# Antibody Fv designs against holo-[acyl-carrier-protein] synthase

Target, holo-[acyl-carrier-protein] synthase from Actinomycetes: MPPTAPGPELLVRPGVDVLCLGELDRLTTRPWFLRYAYSDRELGLAGALGPARRREFLAARFAAKEAVAKALGRGFGRGLAPRHIEIDRRDDGRPEVRLIGPATAHAARVGAITVSISHKNGVAVAVALAHLRPE

Starting Fv, numbered sequentially along each chain: VH: EVTLKESGPALVKPTQTLTLTCTFSGFSLSTTRYGDGWIRQPPGKALEWLANIWYSDSKSYNPSLKNRLTISKDTSKNQVVLTMTNMDPVDTATYYCARAQLPPEFVWGQGTMVTVSS VL: DIQMTQSPSSLSASVGDRVTITCLASEDIVDLLAWYQQKPGKAPKLLIYAADELESGVPSRFSGSGSGTDYTLTISSLQPEDFATYYCQQVSSRQWTFGGGTKVEIK

Computed backbone of the complex, before any changes:
């Protein structure tokens, strides 16, 4: 007798990532890394920021992308790069996750992805929750 | 800067299990996003990836060899260990360890030759 | 797993020639491709990473190009020290798959 899975609560998968800002300092000076890790929209948003805020912005987005990937049960590779998990802002300022390009292959099984991001003392933390579609 | 060194037997008899250890030095423990792994090259043949293990403890194996390979890490000793069971003379090769430090940066060990014969 | 098809398997060329080597990936590897040079008895030496980024200390006659599934290594004017075997490697997946190699020999 298989137990009936609880509704959407059993279909929620968390992902967490922690990132020291210094880990990306060398990489974010390299154009190839920026193209790999961030969408054009994210780079446009980053370009409007001063250096300290841009550093935090890029680190926070990278941590969020990693957290989302973990929540989806995927590693990057096989056509999936961090730039395909776009972190944008809602009108209320909260982060919004968009799956683009090859990442859209996951869109059918995902009802919603939510992410929360915090950073303090040179560390960024991102938590993602992937709400899988009941169908 | 990280330096990698392979250690293990130079000669293994057929059917025995090969155990190789990669020791990392000159590294920073604050670096959290790396994968460590093994690649081999039989004499005169192409490079062949064997296995890797990532900072998250996620492991991957070459599908053609997966039933013969086990990879593990011991962070207290800064070591990654590969075991390969049921060795055969065709497994004679130079074995390299490597570390990927955020794609695509890759650091190689010097390699160790392992001969499988009676 | 991702397969890498490298061609040609060998070629003969003279000093001064332009040499082109290709790798085809079985799926999009998002520019996470490296090129290596290997001489007999030596470990592979990194030439190009991220498809088109020249490793420090590598001569500018080496260049990489391509995207998606199709990648190319070019040696613009072959030198005597360039006779070696060349490998591509994808690192976009956790399987660090290599191409079969291209042996570049003196004509």
């Amino acid at each position: 007798m298989p137990p009936t899975a609880p509704g959407p609560e059993l279909l929620v998968r968390p992902g967490v990532d922690v990132l020291c800002l210094g880990e990306l300092d060398r990489l974010t000076t390299r154009p190839w890394f920026l193209r790999y890790a961030y969408s054009d929209r994210e780079l446009g948003l980053a370009g409007a920021l001063g250096p300290a805020r841009r550093r935090e912005f890029l680190a926070a987005r990278f941590a969020a992308k990693e957290a989302v990937a973990k929540a989806l049960g995927r590693g990057f590779g096989r056509g999936l790069a961090p730039r395909h998990i776009e972190i944008d802002r809602r009108d209320d300022g909260r982060p919004e996750v968009r799956l683009i390009g090859p990442a859209t292959a996951h869109a059918a099984r995902v009802g919603a992805i939510t992410v929360s991001i915090s950073h303090k003392n040179g560390v960024a933390v991102a938590v993602a929750l992937a709400h899988l579609r009941p169908e | 800067e990280v330096t990698l060194k392979e250690s293990g037997p130079a000669l293994v008899k057929p059917t025995q299990t090969l155990t190789l250890t990669c020791t990392f030095s000159g590294f920073s423990l604050s670096t959290t996003r790396y994968g460590d792994g093994w690649i081999r090259q039989p004499p005169g043949k192409a490079l062949e990836w064997l296995a890797n293990i990532w900072y998250s403890d996620s492991k991957s194996y070459n599908p053609s060899l997966k039933n013969r390979l086990t990879i593990s890490k011991d962070t207290s000793k800064n070591q990654v260990v590969l075991t390969m069971t049921n060795m055969d003379p065709v497994d004679t090769a130079t074995y390299y360890c490597a570390r990927a430090q955020l794609p695509p940066e890759f650091v190689w060990g010097q390699g160790t030759m392992v001969t499988v014969s009676s | 797993d991702i397969q890498m098809t490298q061609s040609p398997s060998s070629l003969s060329a003279s000093v001064g020639d332009r040499v082109t080597i290709t790798c085809l990936a079985s799926e999009d590897i998002v520019d996470l491709l490296a090129w290596y040079q290997q001489k007999p008895g030596k470990a592979p030496k990194l030439l190009i990473y991220a498809a088109d980024e020249l490793e420090s200390g590598v001569p500018s006659r080496f260049s990489g190009s391509g995207s998606g599934t199709d990648y190319t290594l070019t040696i613009s004017s072959l030198q005597p020290e360039d006779f070696a075997t060349y490998y591509c490697q994808q690192v976009s997946s956790r399987q660090w798959t290599f191409g079969g190699g291209t042996k570049v020999e003196i004509k």

All structures and binding effects here are computed rather than measured, and may be mistaken.

Design 1. Heavy Pro104Ala replaces a CDR-H3 proline that rests against target Trp32. Here the substitution raises predicted binding, and the variant becomes the running best. Alanine keeps the same contact, so the gain may come from freeing the loop backbone of the proline ring.

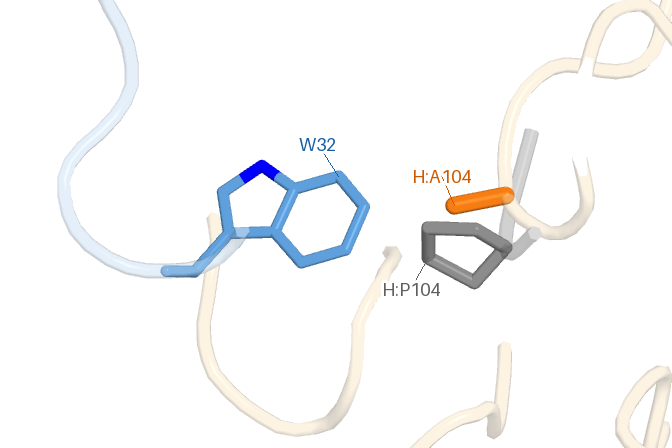
Heavy Pro104Ala beside target Trp32, with the old side chain gray, the new one orange and the target blue. Each close-up shows one of several predicted models, with close polar atoms joined by dashes; a bond that most other predictions lack is treated as absent in the text.

Design 2. Heavy Ser30Leu + Thr32Asn alters CDR-H1, where Ser30 grazes target Gly22, Glu23 and Leu24, and Thr32 hydrogen-bonds to target Glu23. The variant's affinity is estimated to be close to that of the running best, which stays. Leucine lies against target Arg26, but asparagine only brushes Glu23, and light Asp28 loses a backbone hydrogen bond to target Arg78. The gain and losses may cancel.

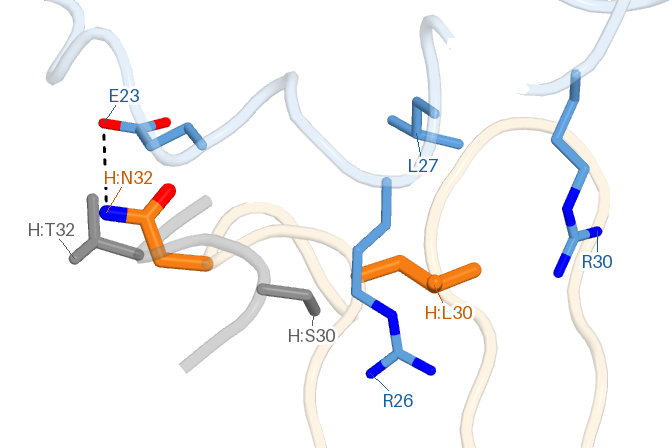
Heavy Ser30Leu + Thr32Asn with target Glu23, Arg26, Leu27 and Arg30.

Design 3. Heavy Leu102Val + heavy Pro103Phe + light Val30Trp changes two CDR-H3 residues that skim target Leu27 and Tyr36 respectively, and a CDR-L1 valine seated against target Tyr36, Gly79 and Ala81. The combination is expected to lower affinity sharply. The Fv cannot be placed reliably on the target; one or both aromatic rings may be too bulky.

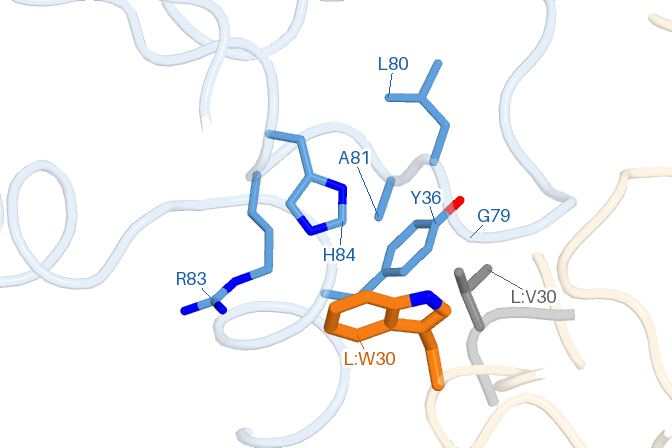
Light Val30Trp with target Tyr36, Gly79, Ala81 and Arg83.

Design 4. In heavy Thr32Ile + heavy Arg33Ser + light Ser92Gly, the outgoing threonine hydrogen-bonds to target Glu23, the arginine pairs with target Asp17 and Glu23 and bonds to the Val18 backbone, and the serine grazes target Phe76 and Gly77. The modelled bond with the target is far weaker than in the running best. No dependable pose emerges. Removing a positive charge from an acidic patch is a plausible cause, though it is not tested alone.

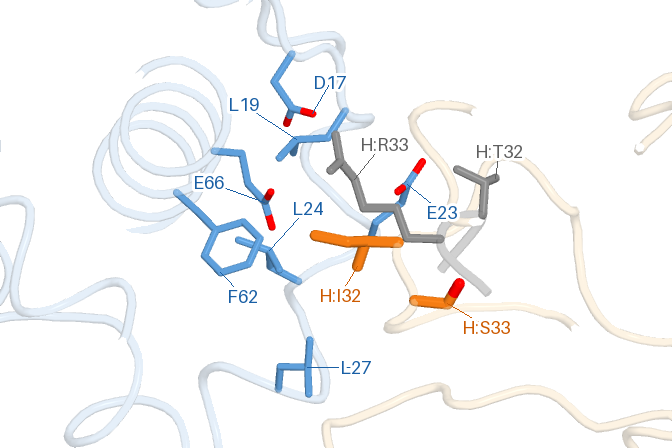
Heavy Thr32Ile + Arg33Ser with target Asp17, Leu19, Glu23 and Glu66.

Design 5. Heavy Ala100Ile + Pro103Val replaces an alanine with no stable target contact and the proline that skims target Tyr36. After these substitutions, the binder is predicted to bind tighter and becomes the running best. Valine nestles against target Trp32 and Tyr36, while isoleucine stays off the target. Light Ser92 gains a hydrogen bond to the target Arg78 backbone as light Asp28 loses one. Better nonpolar packing probably helps, although isoleucine could also support the loop.

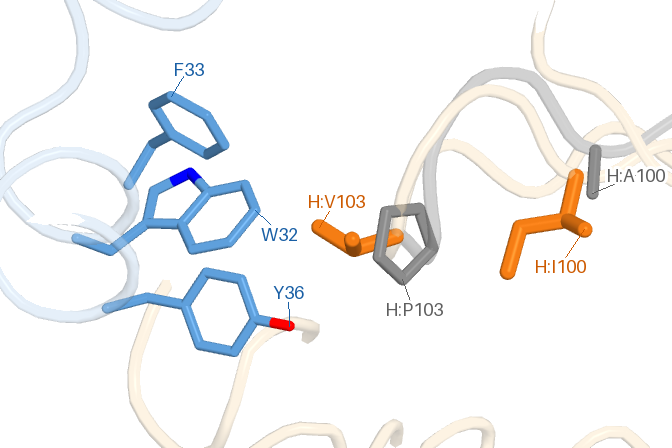
Heavy Ala100Ile + Pro103Val with target Trp32, Phe33 and Tyr36.

Design 6. Heavy Arg33Lys + heavy Val103Ile + light Ala50Ile changes the arginine bridging target Asp17, Glu23 and Glu66, the valine on target Trp32 and Tyr36, and a CDR-L2 alanine on that same tryptophan. Introduced into this binder, the set is a predicted setback. Lysine keeps the Val18 backbone bond but pairs only with Asp17, and sits near the like charge of target Lys70. Heavy Ile103 meets target Phe33 and Tyr36, light Ile50 stays on Trp32, and light Val30 loses Tyr36. Lysine's single amine probably cannot span the acids as arginine's broad guanidinium does.

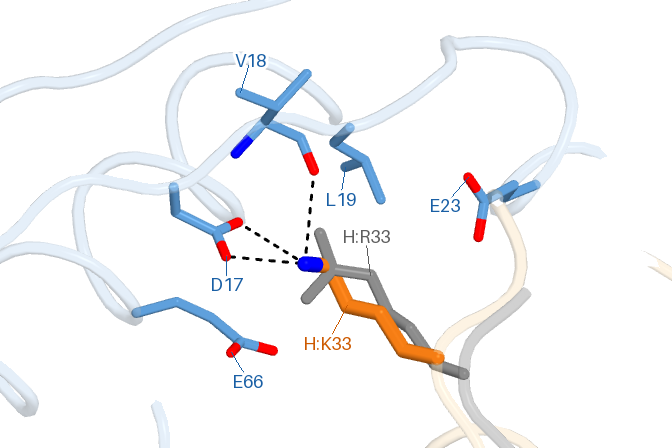
Heavy Arg33Lys with target Asp17, Val18, Glu23 and Glu66.

Design 7. Light Leu32Asp replaces a CDR-L1 leucine lying against target Tyr36. Here the substitution greatly lowers predicted binding. The complex has no trustworthy pose. This lone change suggests that the tyrosine ring needs a nonpolar neighbour, since burying a carboxylate is costly.

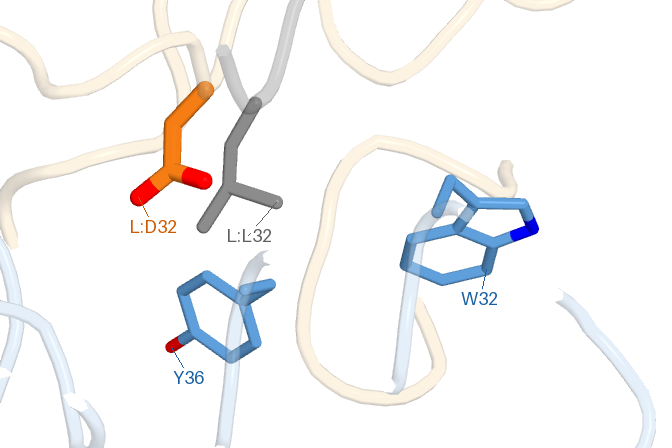
Light Leu32Asp with target Trp32 and Tyr36.

Design 8. Heavy Arg33Leu + heavy Leu102Asp + light Glu27Asp changes residues that contact the target's acidic patch, Leu27 and Arg78, respectively. The variant's affinity is estimated to be lower than that of the running best. Heavy Asp102 keeps Leu27 and pairs with target Arg26, and light Asp27 pairs with Arg78. However, heavy Leu33 merely brushes Leu27, and light Tyr49 and Ser92 lose their hydrogen bonds to the target. The new salt bridges apparently cannot repay the loss of the arginine's network.

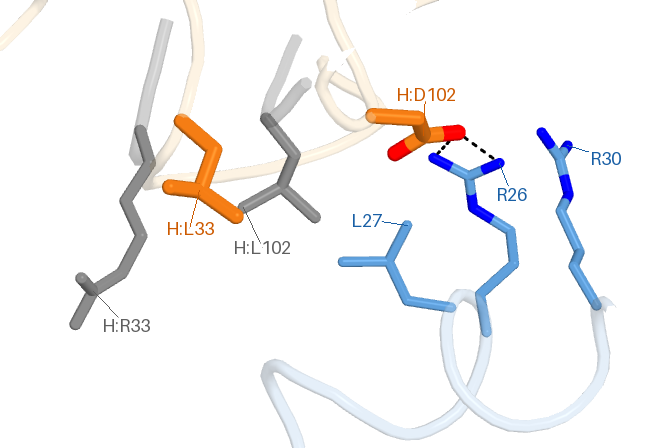
Heavy Arg33Leu + Leu102Asp with target Arg26, Leu27 and Arg30, the old binder laid onto the new pose.

Design 9. Heavy Thr32Ser + heavy Val103Gly + light Val30Asp replaces a threonine now only grazing target Glu23, the valine on target Trp32 and Tyr36, and the valine on target Tyr36, Gly79 and Ala81. The combination is expected to lower affinity steeply. Without a reliable pose, the effects cannot be separated. One possibility is that glycine leaves the aromatic patch uncovered and loosens CDR-H3.

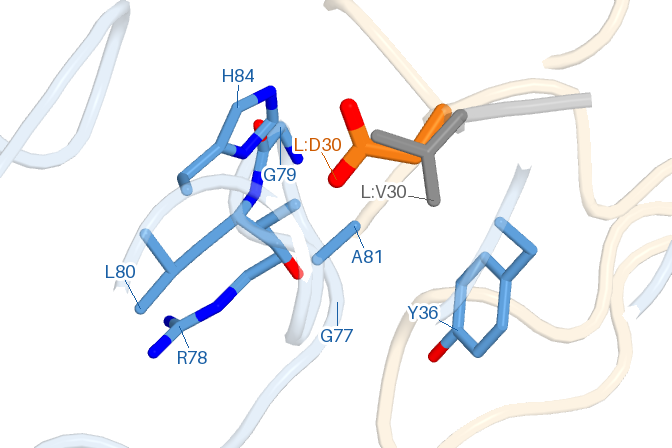
Light Val30Asp laid onto the earlier pose, with target Tyr36, Gly79 and Ala81.

Design 10. Heavy Leu102Gly + heavy Glu105Gly + light Asp31Asn changes the leucine on target Leu27, a glutamate paired with target Arg26, and an aspartate without a lasting target contact. In this variant, the computed bond is much weaker than in the running best. Its placement is uncertain. The glycines remove both a nonpolar side chain and a charge, and may make the loop too flexible.

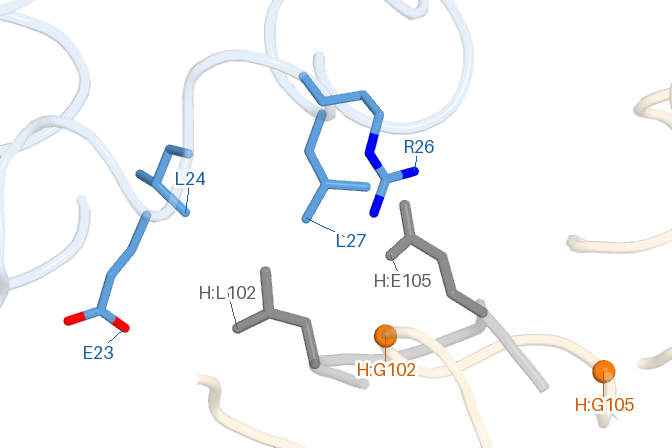
Heavy Leu102Gly + Glu105Gly laid onto the earlier pose, with target Arg26 and Leu27.

Design 11. Heavy Leu29His + light Ser92Tyr replaces a leucine with no stable target contact and the CDR-L3 serine bonded to the target Arg78 backbone. After this pair, the binder is predicted to bind more loosely. Histidine also stays off the target. Tyrosine lies against target Gly77 and Ala81 and bonds to the Leu80 backbone, but light Asp28 and Val30 lose hold of target Gly79. The large ring may push CDR-L1 off this target loop.

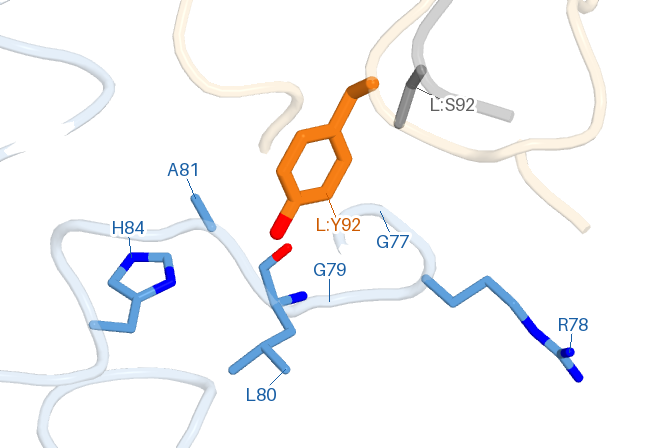
Light Ser92Tyr with target Gly77, Arg78, Gly79, Leu80 and Ala81.

Design 12. Heavy Leu29Trp + heavy Leu102Asp + light Leu32Asn replaces three leucines: the first has no steady partner, while the others meet target Leu27 and Tyr36. Introduced together, they are a major predicted setback. No convincing complex results. As in design 7, a polar residue beside Tyr36 is suspect, though the other substitutions may contribute.

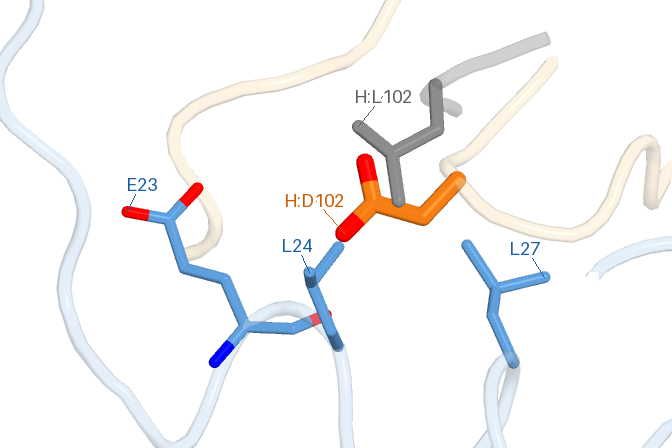
Heavy Leu102Asp laid onto the earlier pose, with target Glu23, Leu24 and Leu27.

Design 13. Heavy Thr32His + Glu105Ala changes the threonine grazing target Glu23 and the glutamate paired with target Arg26. Here the pair lowers predicted binding. Histidine leans on Glu23 and hydrogen-bonds to it, while alanine makes no lasting contact. The lost salt bridge probably outweighs the new bond.

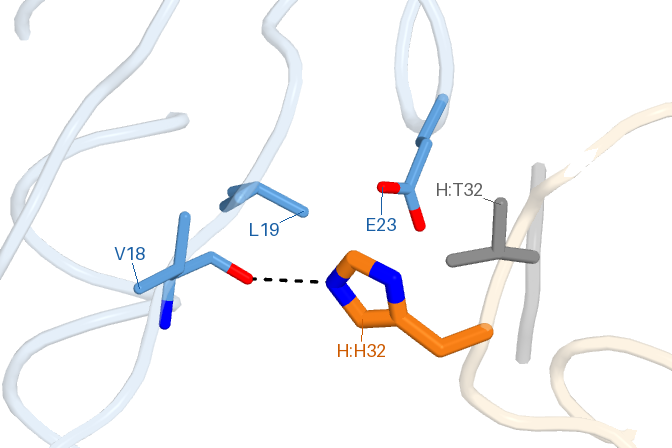
Heavy Thr32His with target Val18, Leu19 and Glu23.

Design 14. Heavy Thr32Val + Arg33Ser + Val103Thr alters the threonine near target Glu23, the arginine in the acidic patch, and the valine on target Trp32 and Tyr36. The variant's affinity is estimated to be far below that of the running best. No pose is well supported. This echoes design 4, which shares Arg33Ser, but a hydroxyl against the aromatic patch may add to the cost.

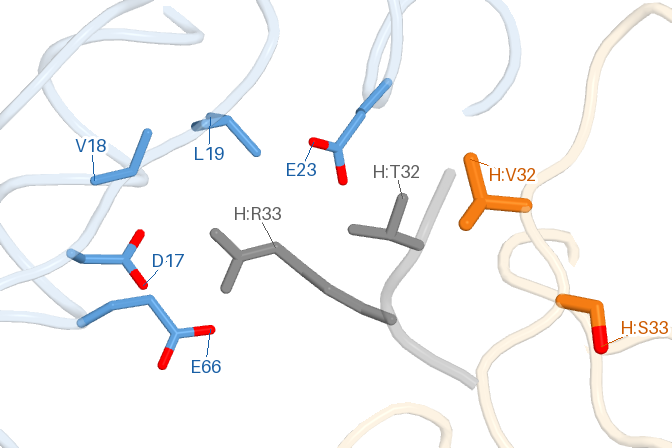
Heavy Thr32Val + Arg33Ser laid onto the earlier pose, with target Asp17, Glu23 and Glu66.

Design 15. Heavy Thr32Ser + Ser56Glu + Leu102Met changes the threonine near target Glu23, a CDR-H2 serine without a stable target contact, and the leucine on target Leu27. The combination is expected to raise affinity and becomes the running best. Heavy Ser32 hydrogen-bonds to Glu23 through backbone and side chain, methionine keeps the Leu27 contact, and the new glutamate finds no steady partner. The added bonds and methionine's pliable nonpolar chain may both help.

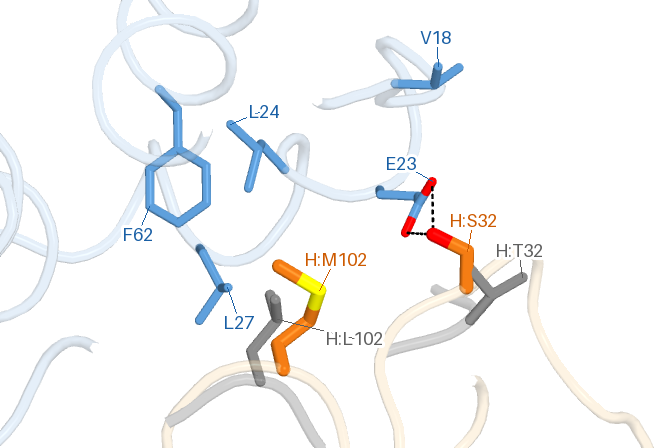
Heavy Thr32Ser + Leu102Met with target Glu23, Leu27 and Phe62.

Design 16. Heavy Asp36Val + light Val30Asp + light Ser92Asp replaces an aspartate with no lasting target contact, the valine on target Tyr36, Gly79 and Ala81, and the serine bonded to the target Arg78 backbone. The modelled bond is stronger than in the running best, which this variant replaces. Light Asp30 pairs with target Arg83, and light Asp92 keeps the backbone bond while meeting target Gly77. Heavy Gln101, Met102 and Glu105 gain contacts with target Leu27, Phe33 and Arg30, respectively. Heavy Ser32 and Arg33 lose hydrogen bonds to target Glu23 and Val18, and light Glu27 no longer lies against Arg78. Acids plausibly suit this arginine-bearing stretch, and heavy Val36 may reposition CDR-H3. Light Val30Asp also appears in design 9, so that loss probably depends on its context.

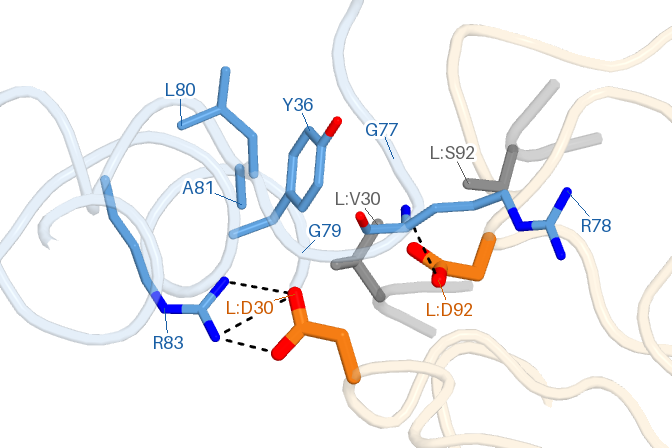
Light Val30Asp + Ser92Asp with target Tyr36, Gly77, Arg78 and Arg83.

Design 16 is the overall best. It is predicted to bind far better than the start, with moderate confidence in its interface. It carries heavy Thr32Ser + Asp36Val + Ser56Glu + Ala100Ile + Leu102Met + Pro103Val + Pro104Ala and light Val30Asp + Ser92Asp.

Final sequence: VH: EVTLKESGPALVKPTQTLTLTCTFSGFSLSTSRYGVGWIRQPPGKALEWLANIWYEDSKSYNPSLKNRLTISKDTSKNQVVLTMTNMDPVDTATYYCARIQMVAEFVWGQGTMVTVSS VL: DIQMTQSPSSLSASVGDRVTITCLASEDIDDLLAWYQQKPGKAPKLLIYAADELESGVPSRFSGSGSGTDYTLTISSLQPEDFATYYCQQVDSRQWTFGGGTKVEIK

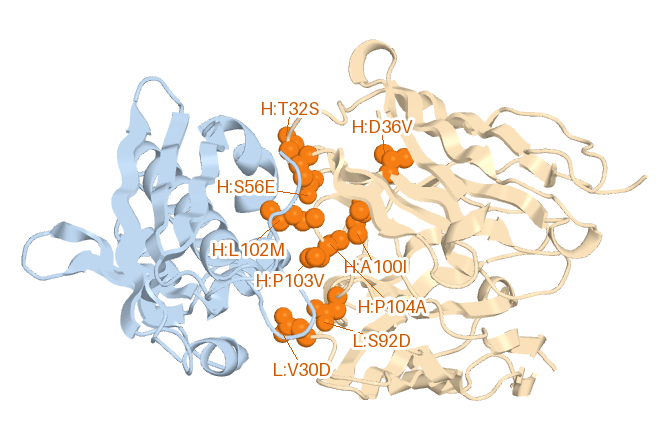
The whole final complex, with the target pale blue, the binder pale orange and side chains that differ from the start as orange spheres.

The predictions favor a nonpolar core flanked by matched charges. Heavy Met102, Val103 and Ala104, with light Leu32 and Tyr49, cover target Leu27, Trp32, Phe33, Tyr36 and Phe62. Arginine at heavy 33 suits the acidic patch around target Asp17 and Glu66. Acids suit the target's arginines: heavy Glu105 faces Arg26 and Arg30, light Asp52 and Glu53 face Arg35, light Glu27 faces Arg78, and light Asp30 faces Arg83.

The predictions disfavor replacing heavy Arg33 or Glu105, polar residues at light 32, glycines in the contacting part of CDR-H3, and large aromatics at heavy 103, light 30 or light 92. Only heavy Pro104Ala and light Leu32Asp are tested alone, so the other preferences are inferred from combinations and modelled contacts.